Side-chain replacements in a minibinder against a pyruvate/ketoisovalerate oxidoreductase domain

The target is a pyruvate/ketoisovalerate oxidoreductase catalytic domain-containing protein from the PVC group of bacteria, and the sequence used may be just one domain of it.

Target sequence: MKTQMVNVKIAGLGGMGVLTATRILAEVFFRRGLDVKKAEVHGMSQRGGSVCSDVRAGEKVFSPMIPAGGTDFLVLFQDDQLPLYEADCSPRTVILRASTLDQSALANKRALNSAMIGMLSREFADVPAEDWRAVIRDTFPAKLLDANLSAFELGRSHAR

The site is an exposed strand, flanked by a helix on one side and a loop on the other. The binder is a 64-residue miniprotein.

Starting binder: MEPKKVILEFSKPNVSYTFYIPLSSIEDLEEEARELRKFMRAQGFSEEEIERAIERQEETFRSR

Structure prediction before any mutation:
């Protein structure tokens, strides 16, 4: 019984919480017993603000880099960054966009990363919601937990 | 309650690579790092950079 490899790309601009979202995702998969590798790339564009992170998880991961066309889920914090990653995607790629979320419902706009993790978490039905919540509790200081946990629930309840 | 792990992180100005290795399932960090060395050389890390990262974690691993 082999777990299929999953390739997640998380992309946006510096300061939007892309790297924190990446750490949460990697930790959730690691606690599930998966082999996990990640690659973080920044400064890819002339604008200097683009941030991209690959998380790969499965029974055995040989490289942290997602191959061309190999992205299963693209978590996109900023829509105008999409063209940078089109070669990494295929027709099967599920694109999850921050722009579809009612961000005015966030108690704290810095919790957008937890909301995007919530949205992504629906794609992994075999991972209980509590596994995601446990990692969020371990990631943020106590004063930020309420905002990030509520953001996670907002994203997880989001209709696709 | 978090499982103990070794994290190998290799950084250049524009890129970072991170590998998660559970301590409970690893007997020899250097053997686990063999496949990583091939990838890391291809990314332009020197043998010295790779060896230092592995040796640093080996000392931590053996102290347990």
């Amino acid at each position: 019984m082999k777990t299929q490899m999953v390739n997640v790309k998380i992309a946006g601009l510096g300061g939007m919480g892309v790297l924190t979202a990446t750490r949460i995702l990697a930790e959730v998969f690691f606690r599930r017993g998966l082999d996990v590798k990640k690659a973080e790339v920044h400064g890819m564009s002339q604008r200097g603000g683009s941030v991209c992170s690959d998380v790969r998880a499965g029974e055995k991961v040989f490289s942290p880099m997602i191959p061309a066309g190999g992205t299963d889920f693209l978590v996109l914090f900023q829509d105008d960054q999409l063209p940078l990653y089109e070669a990494d995607c295929s027709p099967r790629t599920v694109i999850l966009r921050a722009s579809t979320l009612d961000q005015s419902a966030l108690a704290n706009k810095r919790a957008l990363n937890s909301a995007m993790i919530g949205m992504l978490s629906r794609e992994f039905a075999d991972v209980p919601a509590e596994d995601w919540r446990a990692v969020i509790r371990d990631t943020f200081p106590a004063k930020l937990l309420d905002a990030n946990l509520s953001a996670f629930e907002l994203g997880r309840s989001h209709a696709r | 309650m978090e499982p103990k792990k070794v994290i190998l992180e290799f950084s250049k100005p524009n890129v970072s690579y991170t590998f998660y290795i559970p301590l409970s399932s690893i007997e020899d960090l250097e053997e686990e790092a063999r496949e990583l060395r091939k990838f890391m050389r291809a990314q332009g890390f020197s043998e010295e950079e790779i060896e230092r990262a592995i040796e640093r974690q080996e000392e931590t691993f053996r102290s347990r």

At the outset, the binder's second strand pairs with the target strand through backbone hydrogen bonds to target V36, K38, E40 and H42. Binder Y20 reaches toward A26 and F30 on the target helix, while F39, on the binder's first helix, rests on the target loop at S63, P64 and M65. All structures and binding outcomes here are computational predictions, and none has been measured in an experiment. Each design is made from the current lead and compared with it, beginning with the starting binder.

Design 1. F19I+Y20I+P22F is inferior by the score, so the starting binder stays. In that binder, F19 lies against target K37 and P64, Y20 covers target A26, F30, V36 and K38, and P22 touches target F30. The variant cannot be placed reliably, so its contacts are unknown. Isoleucine suits a strand, but it may be too short to cover what the two rings do, and the three replacements cannot be judged separately.

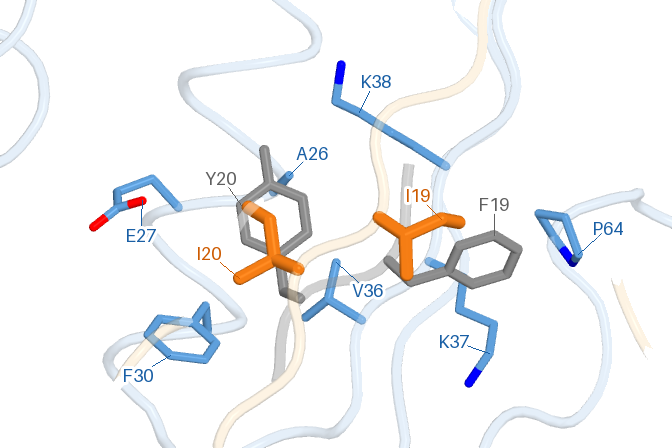
Binder Y20I and F19I, overlaid on the earlier pose near target F30, K37, K38 and P64, with old side chains in gray, new ones in orange and target residues in blue. The close-ups each come from a single predicted structure, whose polar contacts are dashed; the text counts only contacts that most of the models share.

Design 2. With E2K+N14D, computed binding is about level, and neither replacement is kept. Binder E2 has mixed surroundings, forming a salt bridge with target R31 while sitting near the acidic target E27 and D138. Lysine might simply exchange one attraction and repulsion for another. Binder N14 bonds to target H42 through its backbone, which aspartate could also do in principle, but the variant's pose is too uncertain to tell.

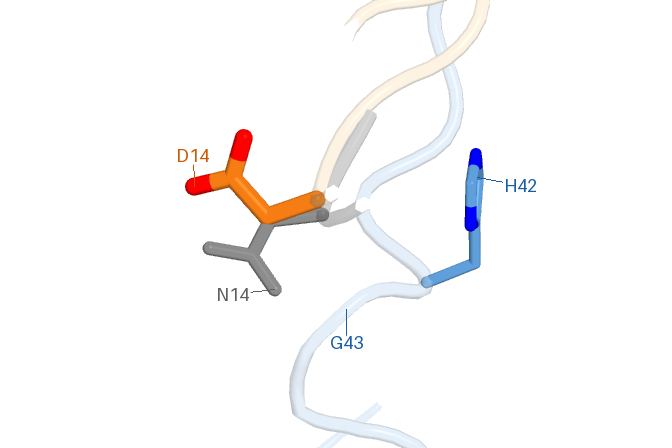
Binder N14D beside target H42 and G43.

Design 3. T18I+Y20R+L36W is expected to help, and it becomes the current lead. Binder R20 keeps the tyrosine's backbone bond to target V36 and its packing on target A26 and F30. It also adds a salt bridge to target E27, though its charge comes close to target K38. Arginine plausibly fits because its hydrocarbon stem can lie on a nonpolar patch while its tip reaches an acid. Binder I18 extends its packing from target K38 to E40, and binder W36 touches target K37, where leucine has no lasting contact. Elsewhere, binder P22 settles against target G33, L34 and D35, and binder Y17 leaves target M65. The gain belongs to the three replacements as a set.

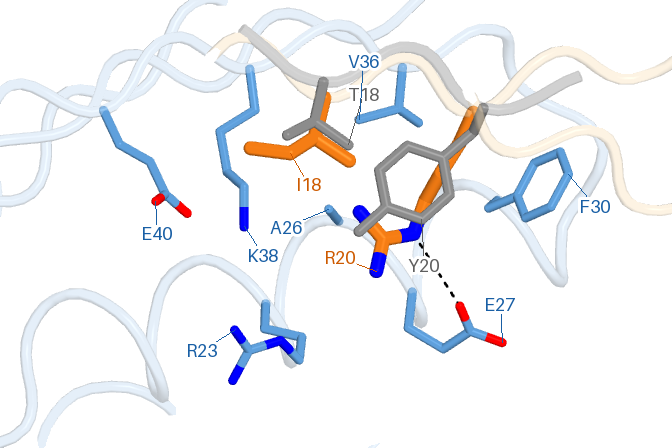
Binder Y20R and T18I among target A26, E27, F30, V36, K38 and E40.

Design 4. I18T leaves computed binding essentially unchanged, so the current lead keeps its isoleucine. Threonine retains the backbone bond and packing with target K38 and gives up only the contact with target E40. Both residues branch at the beta carbon and favor strands, and the extra reach of isoleucine seems to add little here.

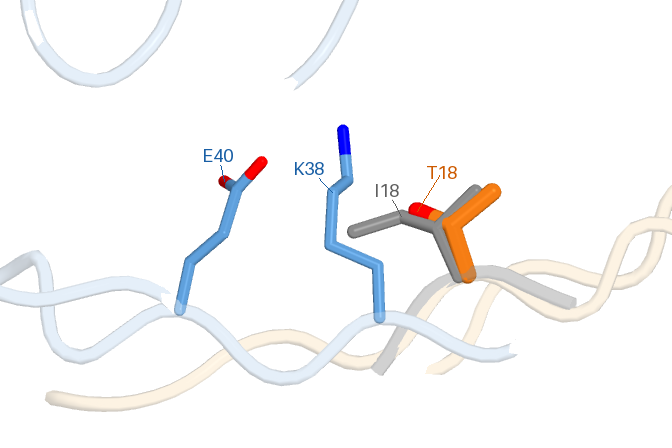
Binder I18T next to target K38 and E40.

Design 5. Computed binding goes up sharply with V15A+W36L, and both replacements carry forward. Binder V15 only grazes target E40 and H42, and alanine grazes just E40. Restoring binder L36 gives up the tryptophan's contact with target K37. The gains appear elsewhere: binder D28 and E31 form salt bridges with target K60, and binder R20 packs on target V36. Meanwhile binder I18 loses target E40, and binder P22 loses target F30 and G33. Less bulk may let the binder seat its helix better against the target loop, but which replacement matters is unresolved.

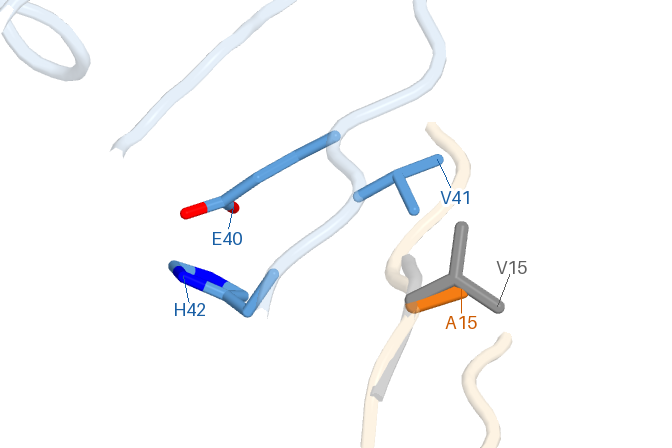
Binder V15A near target E40, V41 and H42.

Design 6. I18T, made in this new background, is superior by the score and takes over as the current lead. Both side chains pack on target K38 and share the same backbone bond to it, so the local contacts do not explain the gain. Farther away, binder E32 picks up target F62 and binder Y17 loses target P64. A small polar residue may be more comfortable beside a lysine, but the neutral result in design 4 shows that any advantage depends on context.

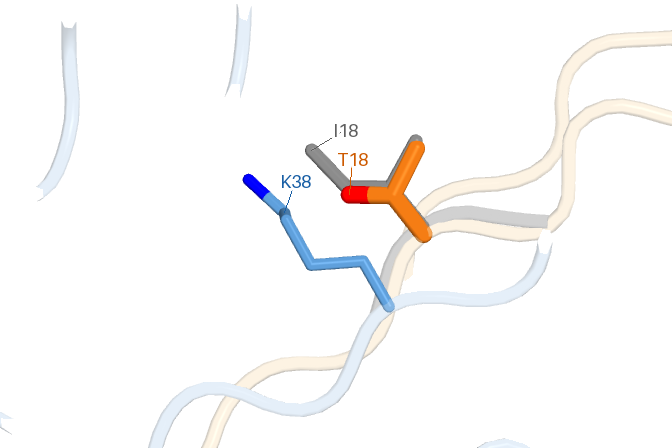
Binder I18T against target K38.

Design 7. F39I is expected to hurt badly and is dropped. Isoleucine still touches target P64, as phenylalanine does, and binder Y17 regains that proline, but binder E32 loses target F62. A flat aromatic ring stacks well on proline, whereas isoleucine offers a smaller face and is less favorable in a helix. Either difference could unsettle this side of the interface.

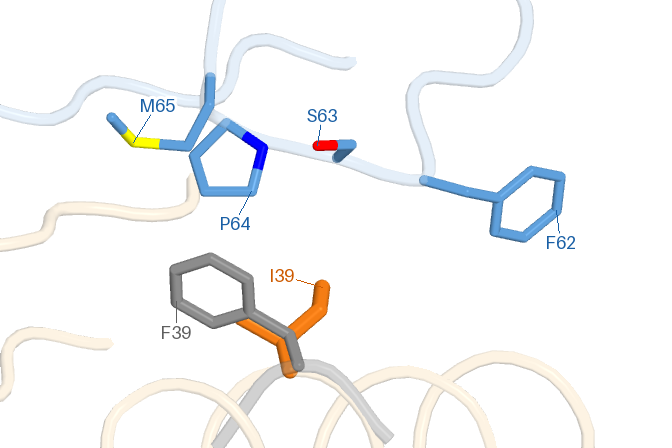
Binder F39I at the target loop of F62, S63, P64 and M65.

Design 8. Y17M+P22L sends computed binding far down, and the current lead stands. There, binder Y17 packs on target A39, and binder P22 sits on target L34 and D35. The variant has no dependable pose. Swapping a ring for flexible methionine and removing proline's backbone restraint could loosen the pairing strand at both ends, though either might be enough.

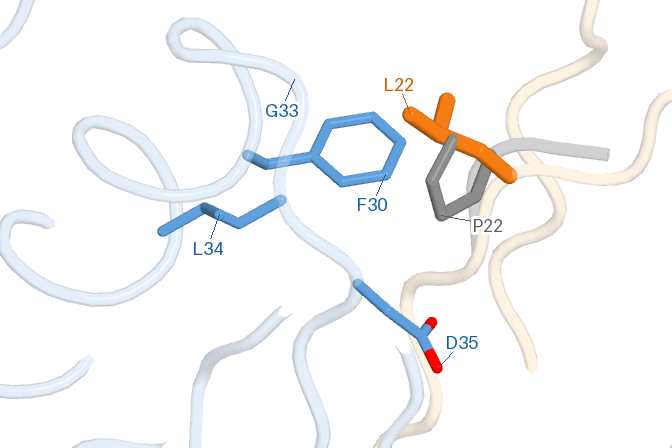
Binder P22L near target F30, G33, L34 and D35.

Design 9. R20Y+I21R+F39Y is much inferior by the score. Binder Y20 keeps the nonpolar contacts and backbone bond and adds packing on target K38, but it cannot form the salt bridge to target E27. Binder R21 trades isoleucine's packing on target K37 for a salt bridge with target D35, and brings a positive charge close to target K60. Binder Y39 spreads from target P64 onto S63 and M65, while binder E32 loses target F62. The added contacts evidently fall short of the costs, which may include the altered charges.

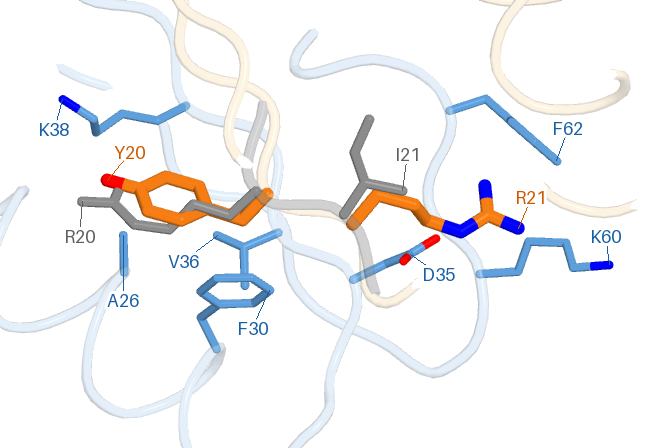
Binder R20Y and I21R among target A26, F30, D35, V36, K38 and K60.

Design 10. For K5S+F39E, computed binding goes down steeply. In the current lead, the long side chain of binder K5 lies on target F30, and binder F39 covers target P64. No trustworthy pose emerges for the variant. Serine probably cannot reach the target ring, and glutamate puts a charge where a nonpolar face has been. That agrees with design 7, although position 39 is not isolated here.

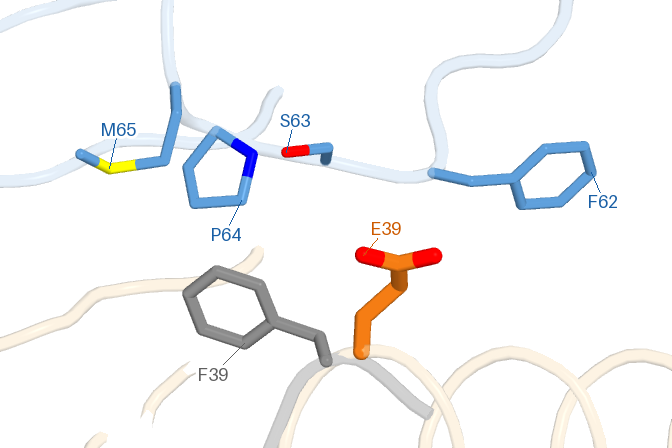
Binder F39E, overlaid on the earlier pose beside target F62, S63, P64 and M65.

Design 11. R20F is expected to hurt a great deal. Phenylalanine keeps the backbone bond to target V36, packs on target A26, F30 and V36, and adds target K38. The salt bridge to target E27 disappears, as does the distant contact of binder E32 with target F62. This single replacement shows that the predictions prefer arginine to phenylalanine here. The likely reason is the charge pair, which tyrosine also lacks in design 9.

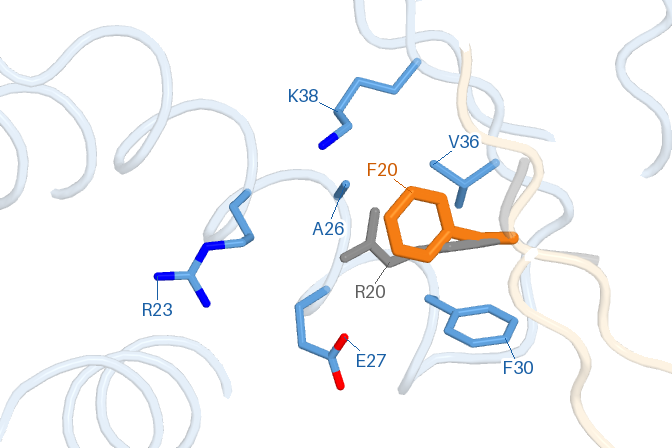
Binder R20F among target R23, A26, E27, F30, V36 and K38.

Design 12. With E31K, computed binding goes down by a wide margin. Binder E31 forms a salt bridge with target K60 and packs on target F62, whereas lysine holds no stable contact with the target. The bridge from binder D28 to target K60 goes too. Reversing the charge probably pushes the target lysine away from the whole acidic patch on the binder helix.

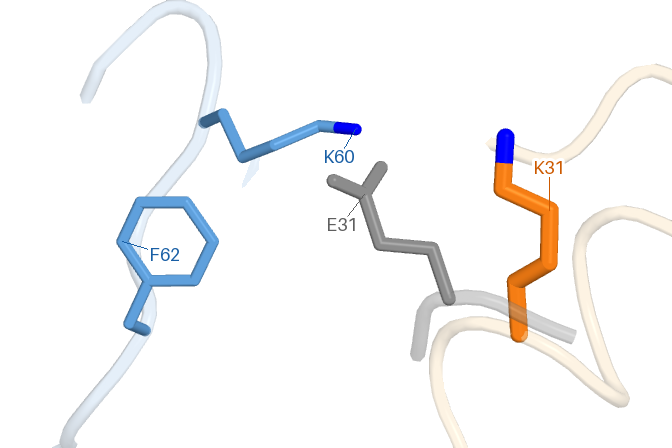
Binder E31K near target K60 and F62.

Design 13. By the score, P22L+E32D is far inferior to the current lead. Binder E32 bridges to target K37 and packs on target F62, despite lying near the acidic target D35. Aspartate keeps the charge but is one carbon shorter, so it may struggle to reach both partners. Leucine again replaces the proline that sits on target L34 and D35. As in design 8, the pose is uncertain, which casts suspicion on P22L without isolating it.

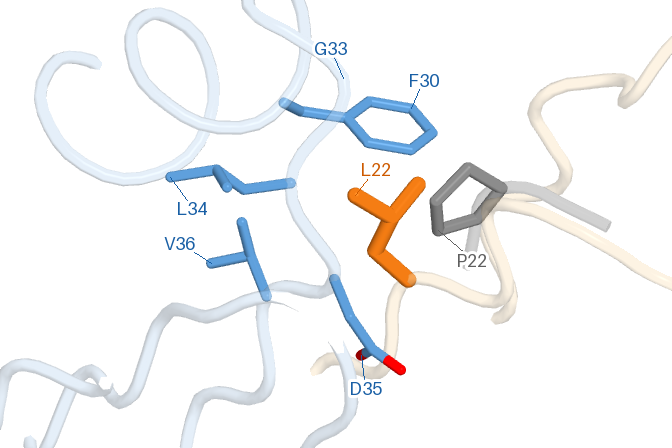
Binder P22L, overlaid on the earlier pose near target F30, G33, L34, D35 and V36.

Design 14. T18V+D28G+E35Q is expected to hurt substantially. Binder V18 makes the same contacts with target K38 as threonine, and binder Q35 still packs on target F62. Glycine at binder position 28 loses the salt bridge to target K60. Binder E31 loses its bridge to that lysine as well, and binder E32 leaves target F62. The most visible damage is on the helix, which loses acidic groups and gains a destabilizing glycine, but valine may also contribute.

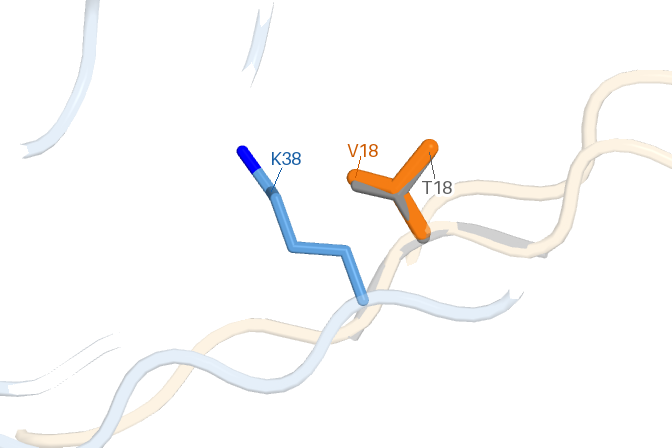
Binder T18V against target K38.

Design 15. N14T makes computed binding go down markedly. Threonine keeps asparagine's backbone bond to target H42 and adds one to target G43, while binder P22 regains target G33. These contacts do not account for the loss. Asparagine adopts turn conformations that threonine tolerates poorly, so strain in the binder loop is one possibility.

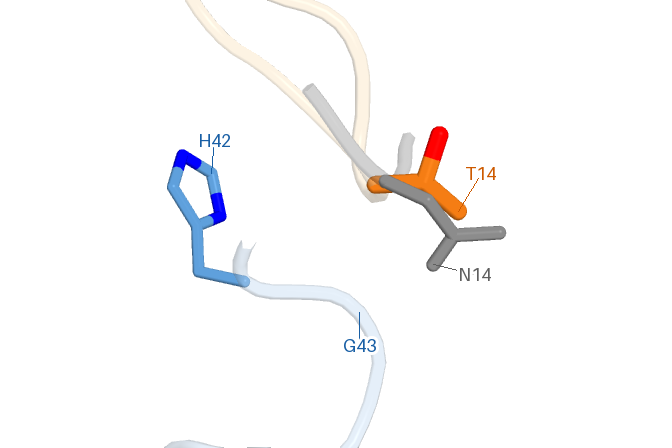
Binder N14T beside target H42 and G43.

Design 16. R20F+P22L+D28W comes out greatly inferior by the score. It removes the binder side chains that bridge to target E27 and K60, along with the proline on target L34 and D35. The model cannot settle on a pose, so there is no evidence that the hydrophobic replacements find new packing. R20F is already costly alone, and the effect of the other two is unknown.

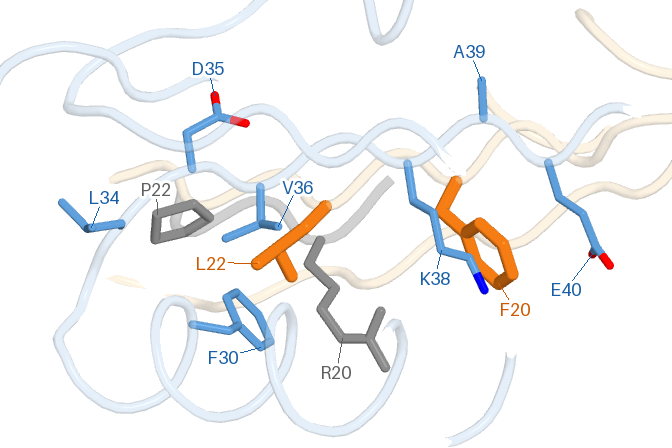
Binder R20F and P22L, overlaid on the earlier pose near target F30, L34, D35, V36 and K38.

Design 17. Computed binding goes down heavily with E31D+E35N. Binder D31 keeps its negative charge but loses its hold on target K60 and F62, and binder N35 only brushes the F62 ring that glutamate packs on. Binder E32 leaves target F62 and bridges to target K60, while binder D28 loses its own bridge. Both replacements are shorter and less suited to a helix, which suggests that reach and helix stability matter along with charge.

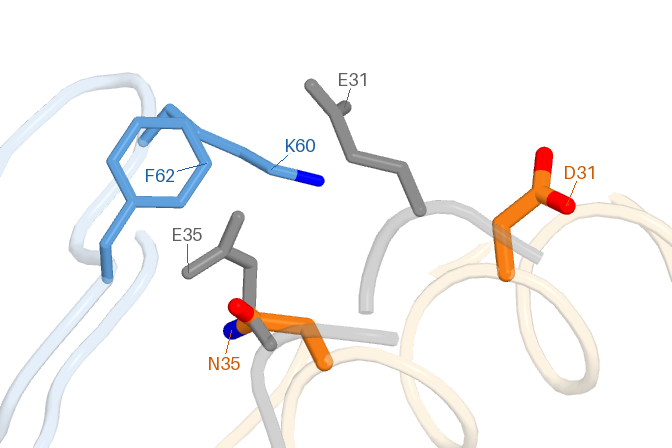
Binder E31D and E35N facing target K60 and F62.

The best overall is design 6, which differs from the start only by V15A+Y20R. Its computed binding is far above that of the starting binder, and its interface is modeled with confidence.

Final binder: MEPKKVILEFSKPNASYTFRIPLSSIEDLEEEARELRKFMRAQGFSEEEIERAIERQEETFRSR

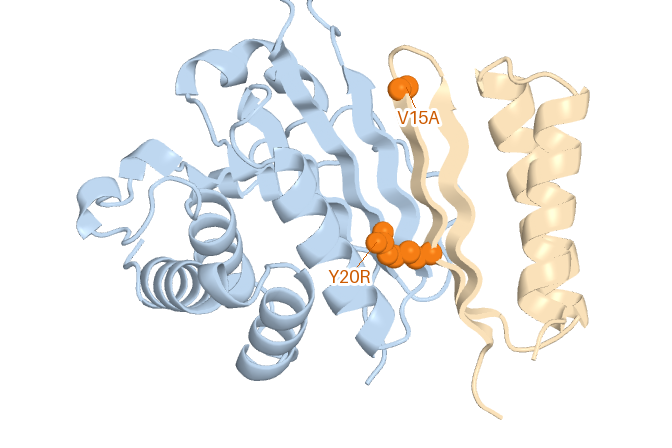
The whole final complex, with the target in pale blue, the binder in pale orange and the side chains that differ from the start as orange spheres.

Against this target, the predictions favor a binder strand that pairs with the backbone of target V36, K38, E40 and H42, through binder positions 20, 18, 16 and 14. The preferred strand and its preceding loop carry asparagine at 14, threonine at 18 and proline at 22, with Y17, F19 and I21 packing on the target. A small residue at 15 with leucine at 36 is favored, on evidence from the pair only. Toward the target helix, binder position 20 does best as arginine, which lies on target A26 and F30 and reaches E27, while binder K5 and I7 also cover F30.

Toward the target loop, the predictions favor an acidic helix face: binder D28 and E31 for target K60, binder E32 for target K37, and the long stems of binder E31, E32 and E35 against target F62. Phenylalanine at binder position 39 covers target P64. The clearest things to avoid are phenylalanine at 20, a positive charge at 31, isoleucine at 39 and threonine at 14. Shortening the helix glutamates and replacing P22 also look unfavorable, though both are seen only in combinations.